# Editing a minibinder against a plant SWIM-type protein

The target is a SWIM-type domain-containing protein from the fabids, a group of flowering plants, and the sequence here may be just one domain of it. The binding site is mostly helical, with a mix of hydrophobic, polar and charged side chains.

Target sequence: MLIKVTNRQNEVRMSASILVAEAVWKDIESTCSVSNDQLSILLFLFGKNFERATRIVDQRGVKRISGEPSGRFIFQVVGESRRKEEYFCFAECYCACYSFFYDIVNRGEQLCCKHQLAARLAASLGTCIEVKVSDEKLALLLSKL

The starting binder has 79 residues: MKKKSLSERLEEMFKNPSVSSKYRAILFLFEYFPIGYFSENELKKLKKFFKLSDKEFDEILKEVSNSEKSKKFVKEKKQ

This is the structural model for those sequences.
């Protein structure tokens, strides 16, 4: 789902759902593994888009493109369709996740959040395809977003 | 063969859910945060998602509340 973060709240309150998600992501990252209990919680929190994200990760569809020497990075995520569409995303974009989470739980919408979830999951598991480029090339990629 | 994919694991967990697996997932959730961090609406969604009866959910909440009296709220995120 492509929910534009135009209604971002300046005083976003931490909800228990968001705090749980961050704790789960950090636990996965620390062990480089994900338990069935963690999968269940993430599915509860993020719904169908998390299920779709697991398929993307299973297909090794997440690249982390890192710039040298800065170490800055962006994710490139391959969609599930046979078109093999590629999406650039920032998995840690906190504002987009807040709006998407509430809208997904209550209304159900577009696919962009599955790509962010896939990037976050792959990064936490250590299963990203790592690609290194110059900082100049990375800046060029970012300018096209 | 070898390890099941993430999507296969999700399918198995929710094709044939057991009462034990539902309780474990909910108890795992509450290891991070006390019940009071969830709004009533969030708690209702949790009950509905795991298809719990009012009695089952009340029993879980009572068990968690008793456990919360003996442990710190939220693992300190920093360490």
């Amino acid at each position: 789902m492509l929910i534009k973060v135009t209604n971002r709240q300046n005083e976003v309150r931490m909800s228990a759902s968001i705090l749980v998600a961050e704790a789960v992501w950090k636990d996965i990252e620390s062990t480089c593994s994900v338990s069935n209990d963690q999968l269940s919680i993430l599915l509860f929190l993020f719904g169908k888009n998390f299920e779709r994200a697991t398929r993307i990760v299973d297909q090794r569809g997440v690249k982390r493109i890192s710039g040298e020497p800065s170490g800055r990075f962006i994710f490139q995520v391959v969609g599930e369709s046979r078109r093999k569409e590629e999406y650039f995303c920032f998995a840690e974009c906190y504002c987009a996740c807040y709006s998407f989470f509430y809208d997904i739980v209550n209304r159900g919408e577009q696919l962009c959040c599955k790509h962010q979830l896939a990037a976050r999951l792959a990064a936490s598991l250590g299963t990203c395809i790592e690609v290194k480029v110059s900082d100049e090339k990375l800046a060029l990629l970012l300018s096209k977003l | 063969m070898k390890k099941k994919s993430l999507s296969e694991r999700l399918e198995e967990m929710f094709k044939n859910p057991s009462v034990s697996s539902k309780y474990r997932a909910i108890l795992f959730l509450f290891e991070y945060f006390p019940i009071g961090y969830f709004s009533e609406n969030e708690l209702k969604k949790l009950k509905k998602f795991f298809k719990l009866s009012d009695k089952e959910f009340d029993e879980i909440l009572k068990e968690v509340s008793n456990s919360e009296k003996s442990k710190k709220f939220v693992k300190e995120k920093k360490q």

Every structure and binding change here comes from a prediction model, and none is measured. Each design is compared with the baseline, the best design so far, which at first is the starting binder.

## 1. F14G

Once F14G is made, the binder is predicted to grip the target about as tightly as the baseline does. F14, in the binder's first helix, lies against target L43. Glycine has no side chain and makes no lasting contact, so this hydrophobic pairing seems dispensable. The baseline stays.

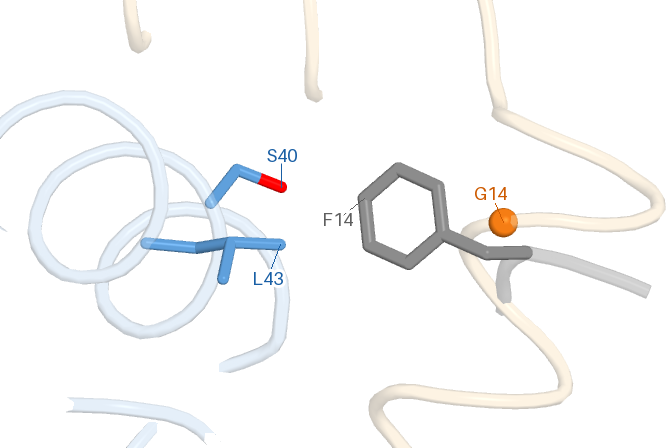
F14G beside target S40 and L43, with the old side chain in gray, the new one in orange and target residues in blue. These views use one predicted model apiece and draw its polar contacts as dashes; some don't hold up in repeat predictions, and the text doesn't count them.

## 2. L46I

L46I shows no change in predicted affinity. In the binder's third helix, leucine and isoleucine both rest on target F44. They are equally large and similarly greasy, which probably makes them interchangeable against this ring. The edit is not kept.

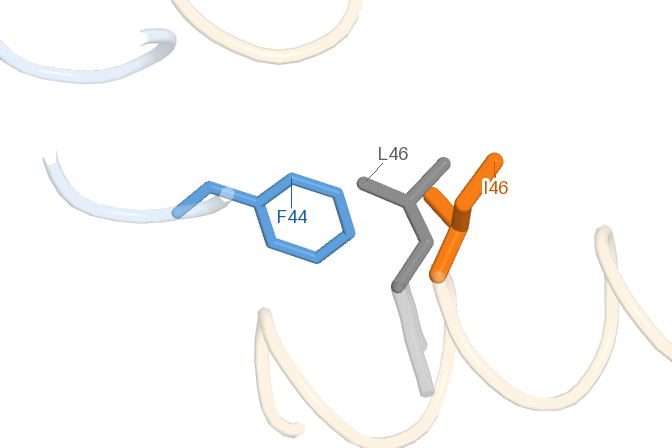
L46I next to target F44.

## 3. L6V + L46N

Introduced into the baseline, L6V + L46N produces a predicted loss in binding. Binder L6, in the first helix, nestles against target T54, V57 and L121, and its backbone hydrogen-bonds to target D58. Binder L46 meets target F44.

The model cannot place the variant reliably. Valine may be too short for its patch, or asparagine too polar for the ring, but the two effects cannot be separated. Both edits are dropped.

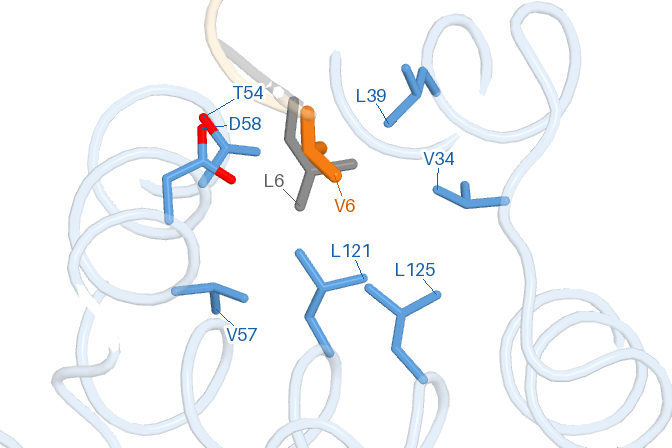
L6V among target residues including T54, V57, D58 and L121.

## 4. F14V + R24Y

With F14V + R24Y in place, the binder is expected to bind about the same. Valine only grazes target L43, which F14 covered. In the second helix, tyrosine gives up R24's salt bridge to target D37 and finds no stable partner.

The binder also shifts. Its L10 reaches target L43 and its F28 trades target Q38 for A23, while its L29 and F33 leave target I41 and V20. The salt bridge appears optional, at least in this pose. Neither edit is kept.

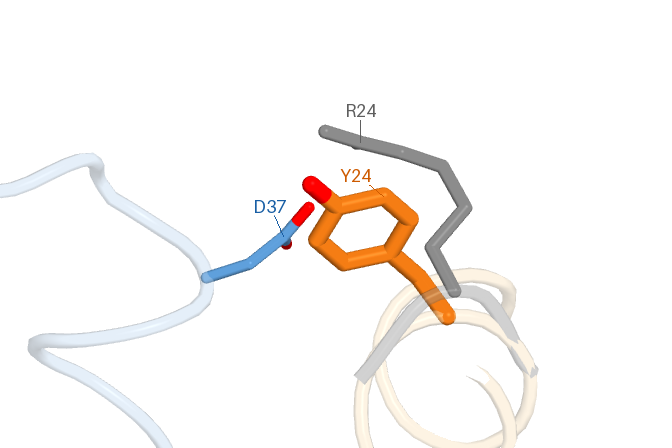
R24Y near target D37, with the old binder laid onto the new pose.

## 5. F33Y

Once F33Y is made, the modelled grip is about as tight as the baseline's. This binder loop residue keeps its ring on target V20 and now touches target L19 too. Elsewhere, binder L10 picks up target L43 and binder Y37 loses target A16. There seems to be room for the hydroxyl, but no net benefit, so the baseline stands.

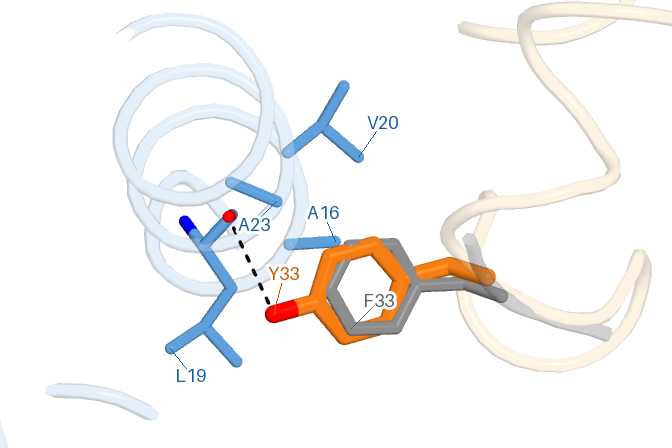
F33Y with target A16, L19, V20 and A23.

## 6. M13Q + F49G

Variant M13Q + F49G leaves predicted affinity essentially unchanged. M13, in the first helix, lies across target N36, L39 and S40. Glutamine keeps N36, loses L39 and hydrogen-bonds to S40, a reasonable fit for a partly polar patch. In the third helix, glycine gives up F49's hold on target L43 and F44.

The pose shifts, and binder L10 and F50 take up those two target residues, while binder A25 replaces L29 on target I41. Binder F28 and F33 lose target Q38 and V20. Neighbors may be covering for the missing ring. Neither edit carries forward.

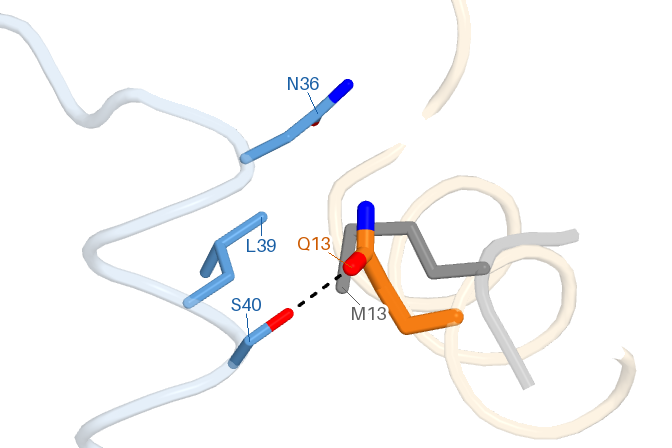
M13Q against target N36, L39 and S40.

## 7. M13P

Introduced into the baseline, M13P lowers predicted binding. Methionine's contacts with target N36, L39 and S40 give way to an uncertain binding mode. Glutamine was tolerated here, so the likely problem is the backbone: proline cannot donate a helical hydrogen bond and may distort the first helix. M13 stays.

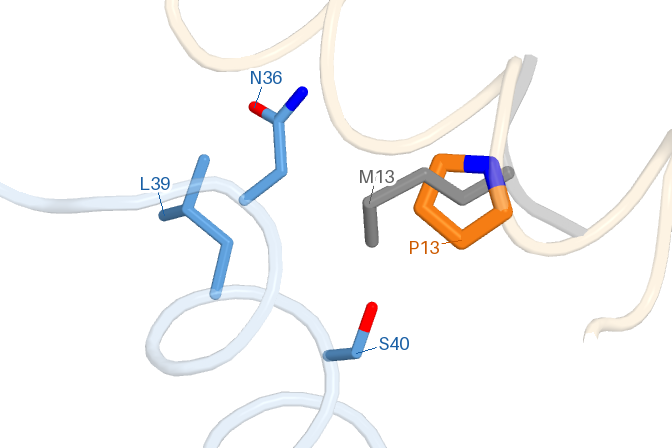
M13P with target N36, L39 and S40.

## 8. L6N + L46I

With L6N + L46I in place, the binder is predicted to bind worse. No dependable pose emerges to replace binder L6 on target T54, V57 and L121, or binder L46 on target F44. Since L46I alone was neutral, suspicion falls on L6N, which offers a polar amide to a largely hydrophobic patch. The pair is discarded.

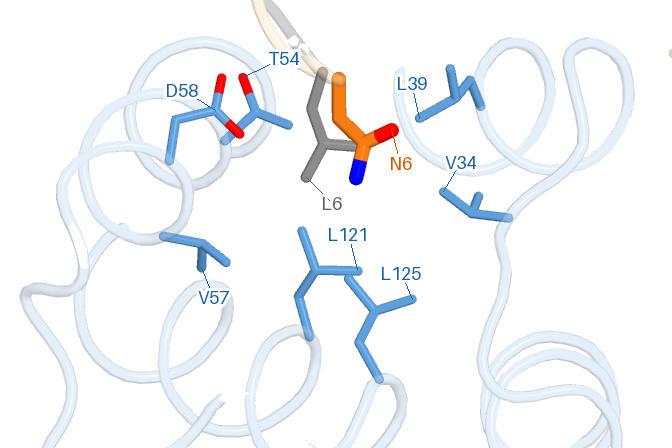
L6N near target T54, V57, D58 and L121.

## 9. L6E

Once L6E is made, the binder is expected to hold the target more loosely, and its position is again uncertain. Glutamate would bring a negative charge to target V57 and L121, right beside the acidic target D58. All three replacements of binder L6 fit the idea that this spot needs both leucine's reach and its hydrophobicity, though only this one is tested alone. L6 stays.

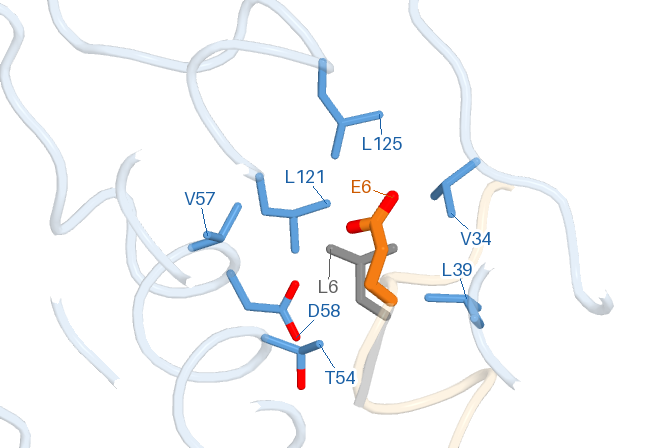
L6E near target T54, V57, D58 and L121.

## 10. L10F

L10F brings a loss in predicted affinity. One helical turn from L6, binder L10 sits among target L39, F50, E51 and T54. Phenylalanine is also hydrophobic, yet the model finds no convincing arrangement for it. The larger, rigid ring probably does not fit such an enclosed space, and the baseline keeps its leucine.

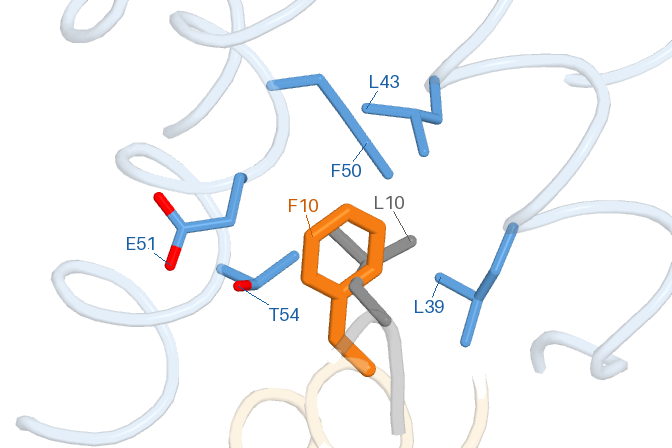
L10F among target L39, L43, F50, E51 and T54.

## 11. K45R

Introduced into the baseline, K45R produces no net change in predicted binding. In the third helix, lysine's hydrogen bond to target N106 becomes an arginine contact with target V105. Binder M13 also loses target S40, and binder Y37 loses target A16. Either long, positive side chain seems acceptable here, and the edit is not kept.

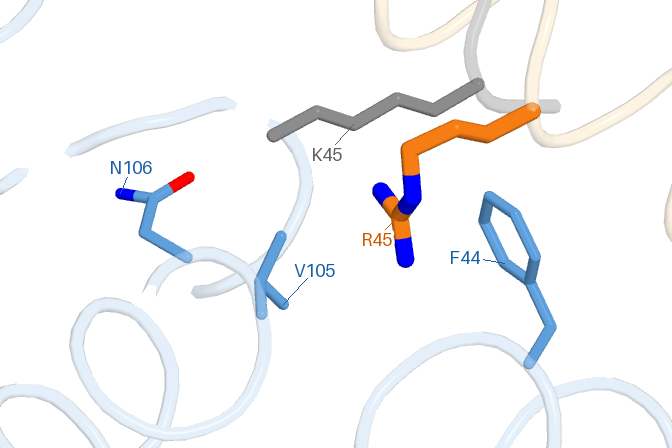
K45R with target F44, V105 and N106.

## 12. F49W

With F49W in place, the binder is expected to bind much as before. Tryptophan stays on target F44 but gives up target L43. As the pose shifts, binder F50 also reaches target F44, while binder L29, F33 and Y37 lose target I41, V20 and A16. The bigger ring appears to be accommodated without improving the fit, so the baseline holds.

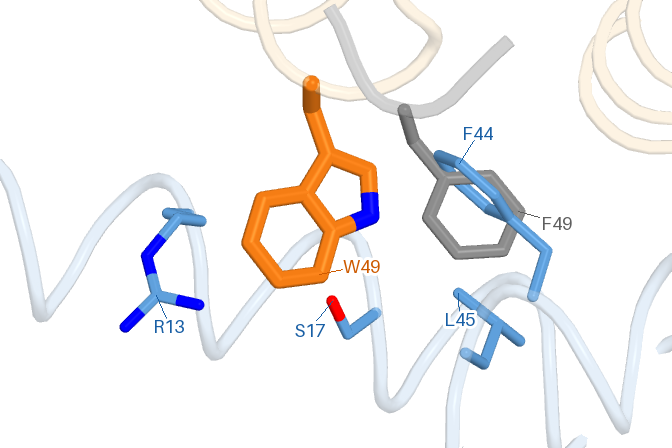
F49W near target F44 and L45, with the old binder laid onto the new pose.

## 13. R9Y

Once R9Y is made, the predicted grip is looser than the baseline's. From the first helix, R9 hydrogen-bonds to target N36 and the backbone of target V34, while leaning on target L39. The tyrosine variant has no trustworthy pose. A stiff ring with one hydroxyl probably cannot replace arginine's flexible reach and multiple hydrogen-bond donors. R9 stays.

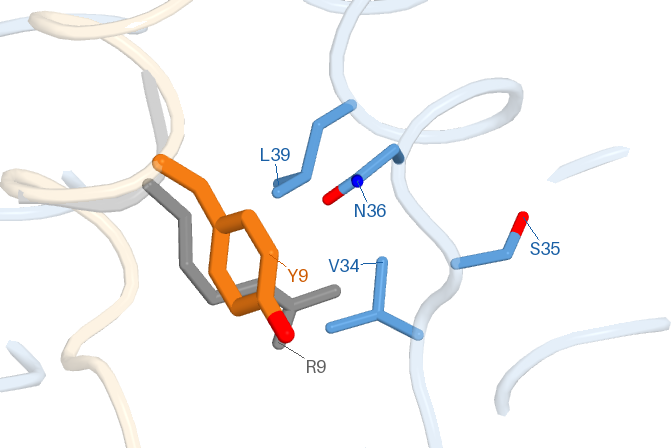
R9Y beside target V34, S35, N36 and L39.

## 14. F49I

F49I gives a gain in predicted affinity. Where phenylalanine lay on target L43 and F44, isoleucine meets target L45. In the binder's second helix, K22 and A25 now contact target F44, and Y32 hydrogen-bonds to target Q38. Binder L29, Y37 and L46 lose target I41, A16 and F44, respectively.

Glycine (alongside M13Q) and tryptophan were both neutral here, so neither removing nor adding bulk seems sufficient. A compact, branched hydrophobe may let the helices settle better around target F44 and L45. This design becomes the baseline.

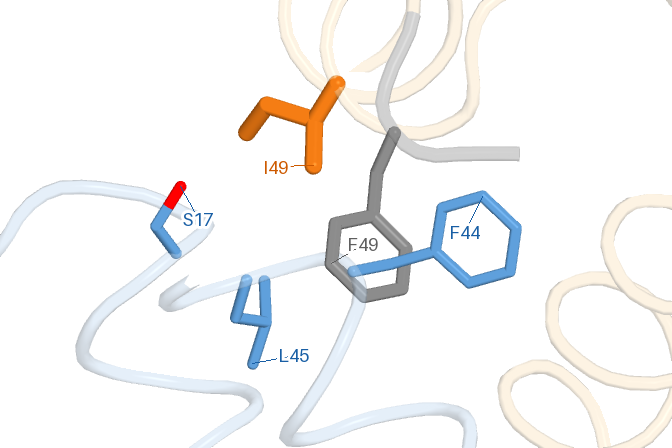
F49I with target S17, F44 and L45, with the old binder laid onto the new pose.

## 15. L61D

Introduced into the new baseline, L61D produces a large predicted loss in binding, with no reliable pose. L61 sits in the binder's fourth helix and has no consistent contact with the target, so the interface does not explain this. The leucine may support the binder's own core, where a charge would be disruptive. The edit is dropped.

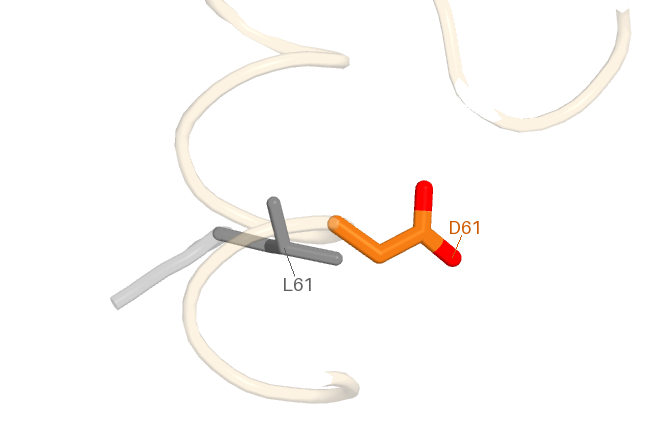
L61D, with no target residue close enough to draw.

## 16. S39A + E42N

With S39A + E42N in place, the binder is predicted to bind far worse. Binder S39, in a loop, only brushes target R8. Binder E42, in the third helix, forms a salt bridge with target R13 and touches target A16.

The variant cannot be placed with confidence. Losing a negative charge near the arginine could matter, as could losing a serine that may cap the helix, and this pair cannot tell us which. Neither edit is kept.

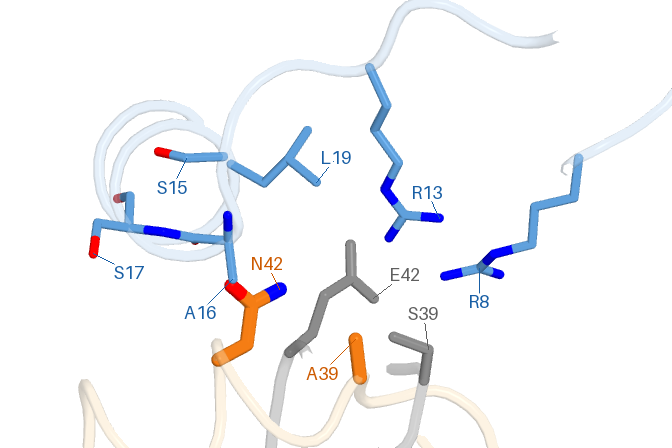
S39A + E42N near target R8, R13 and A16, with the variant laid onto the earlier design's pose.

## 17. F50Y

Once F50Y is made, the modelled grip is far looser. In the third helix, tyrosine keeps phenylalanine's contact with target F44 and adds target L45, while binder M13 gains target L39. However, binder I49 loses target L45, binder F38 loses target A16, and binder F28 loses target Q38.

The hydroxyl may crowd a hydrophobic cluster or be buried without a partner, though the contacts hardly account for so large a drop. Binder F50 stays.

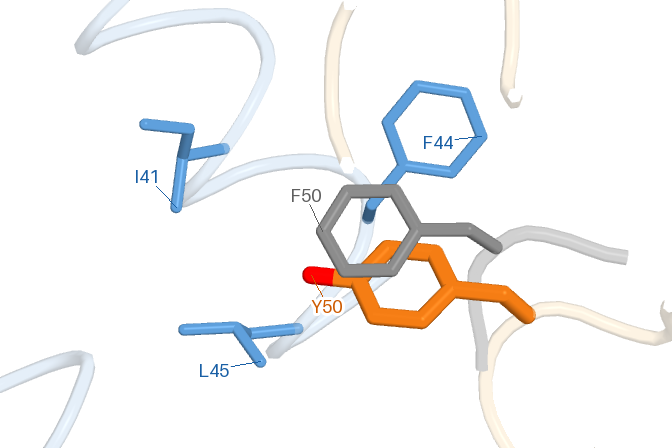
F50Y against target I41, F44 and L45.

## 18. S7A + S70K

Variant S7A + S70K shows a large loss in predicted affinity and no settled pose. In the first helix, S7 hydrogen-bonds to target D58 through both backbone and side chain, and alanine lacks the hydroxyl for the latter. S70, in the fourth helix, has no regular target partner. The missing hydroxyl is a natural suspect, but neither edit is tested alone. Both are dropped.

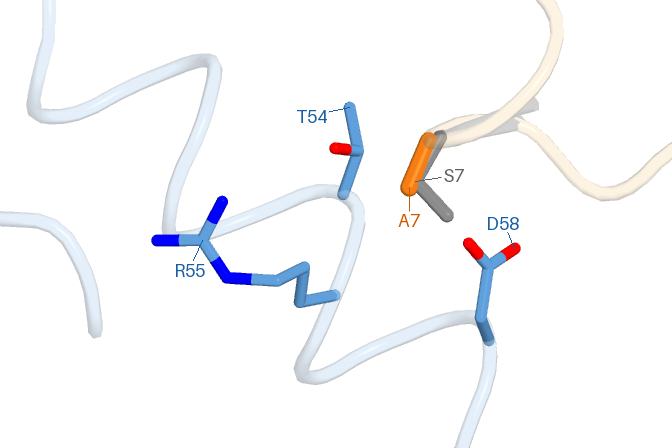
S7A beside target T54, R55 and D58.

## 19. F28K + E42D

Introduced into the baseline, F28K + E42D produces a large predicted gain in binding. In the second helix, lysine keeps F28's contacts with target D37 and I41 but loses target Q38. Its hydrocarbon stem may suit I41 while its positive tip complements the acidic D37, although no salt bridge from it appears.

Binder D42 still touches target A16, but no longer makes E42's salt bridge to target R13, so that bridge is evidently not required here. The contacts do not explain the size of the gain, and neither edit can be credited alone. Both carry forward.

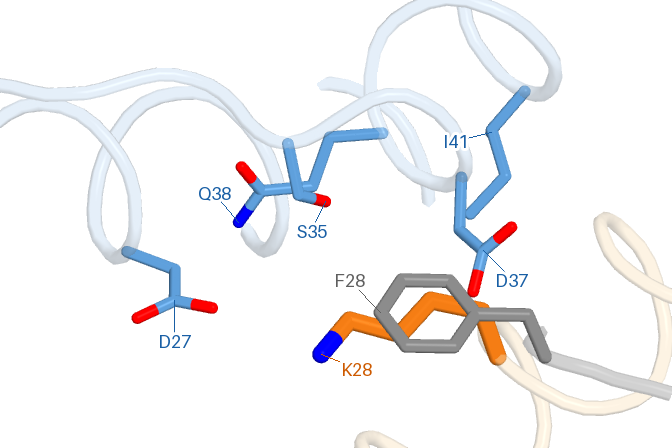
F28K with target D37, Q38 and I41 among its neighbors.

## The final design

The best design carries F28K + E42D + F49I. It is predicted to bind far better than the starting binder, with a confidently modelled interface.

Final sequence: MKKKSLSERLEEMFKNPSVSSKYRAILKLFEYFPIGYFSENDLKKLKKIFKLSDKEFDEILKEVSNSEKSKKFVKEKKQ

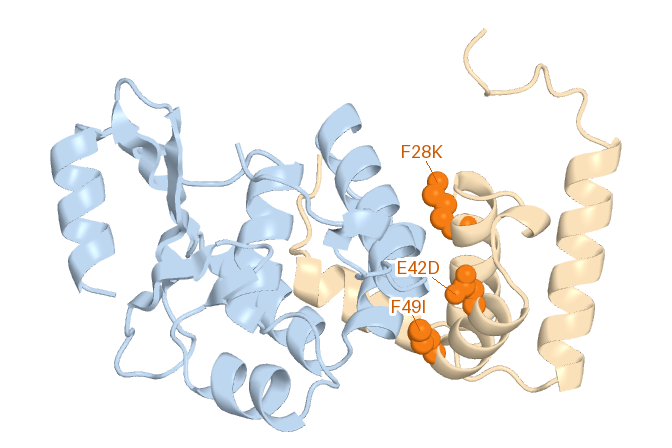
The whole final complex, with the target in pale blue, the binder in pale orange and side chains that differ from the start as orange spheres.

## What this target wants

The predictions favor preserving the binder's first helix as an anchor. That means leucine at 6 against target T54, V57 and L121, leucine at 10 against target L39, F50 and T54, and arginine at 9 for target V34 and N36. Serine at 7, bonding to target D58, looks worth keeping, though the evidence comes from a paired edit.

Around target I41, F44 and L45, they favor isoleucine at binder position 49 and phenylalanine at 50. Lysine at 28, facing target D37 and I41, and aspartate at 42, by target A16, are supported as a pair. Binder Y32 and F33 cover the target helix around V20 and A23, with Y32 hydrogen-bonding to target D27 and Q38. Binder positions 14, 24, 33, 45 and 46 tolerate some substitutions in the starting design.

The predictions argue against polar or charged residues at binder position 6, rings at 9 or 10, proline at 13 and tyrosine at 50. They also disfavor S39A + E42N, and aspartate at 61, even though that position lies away from the target.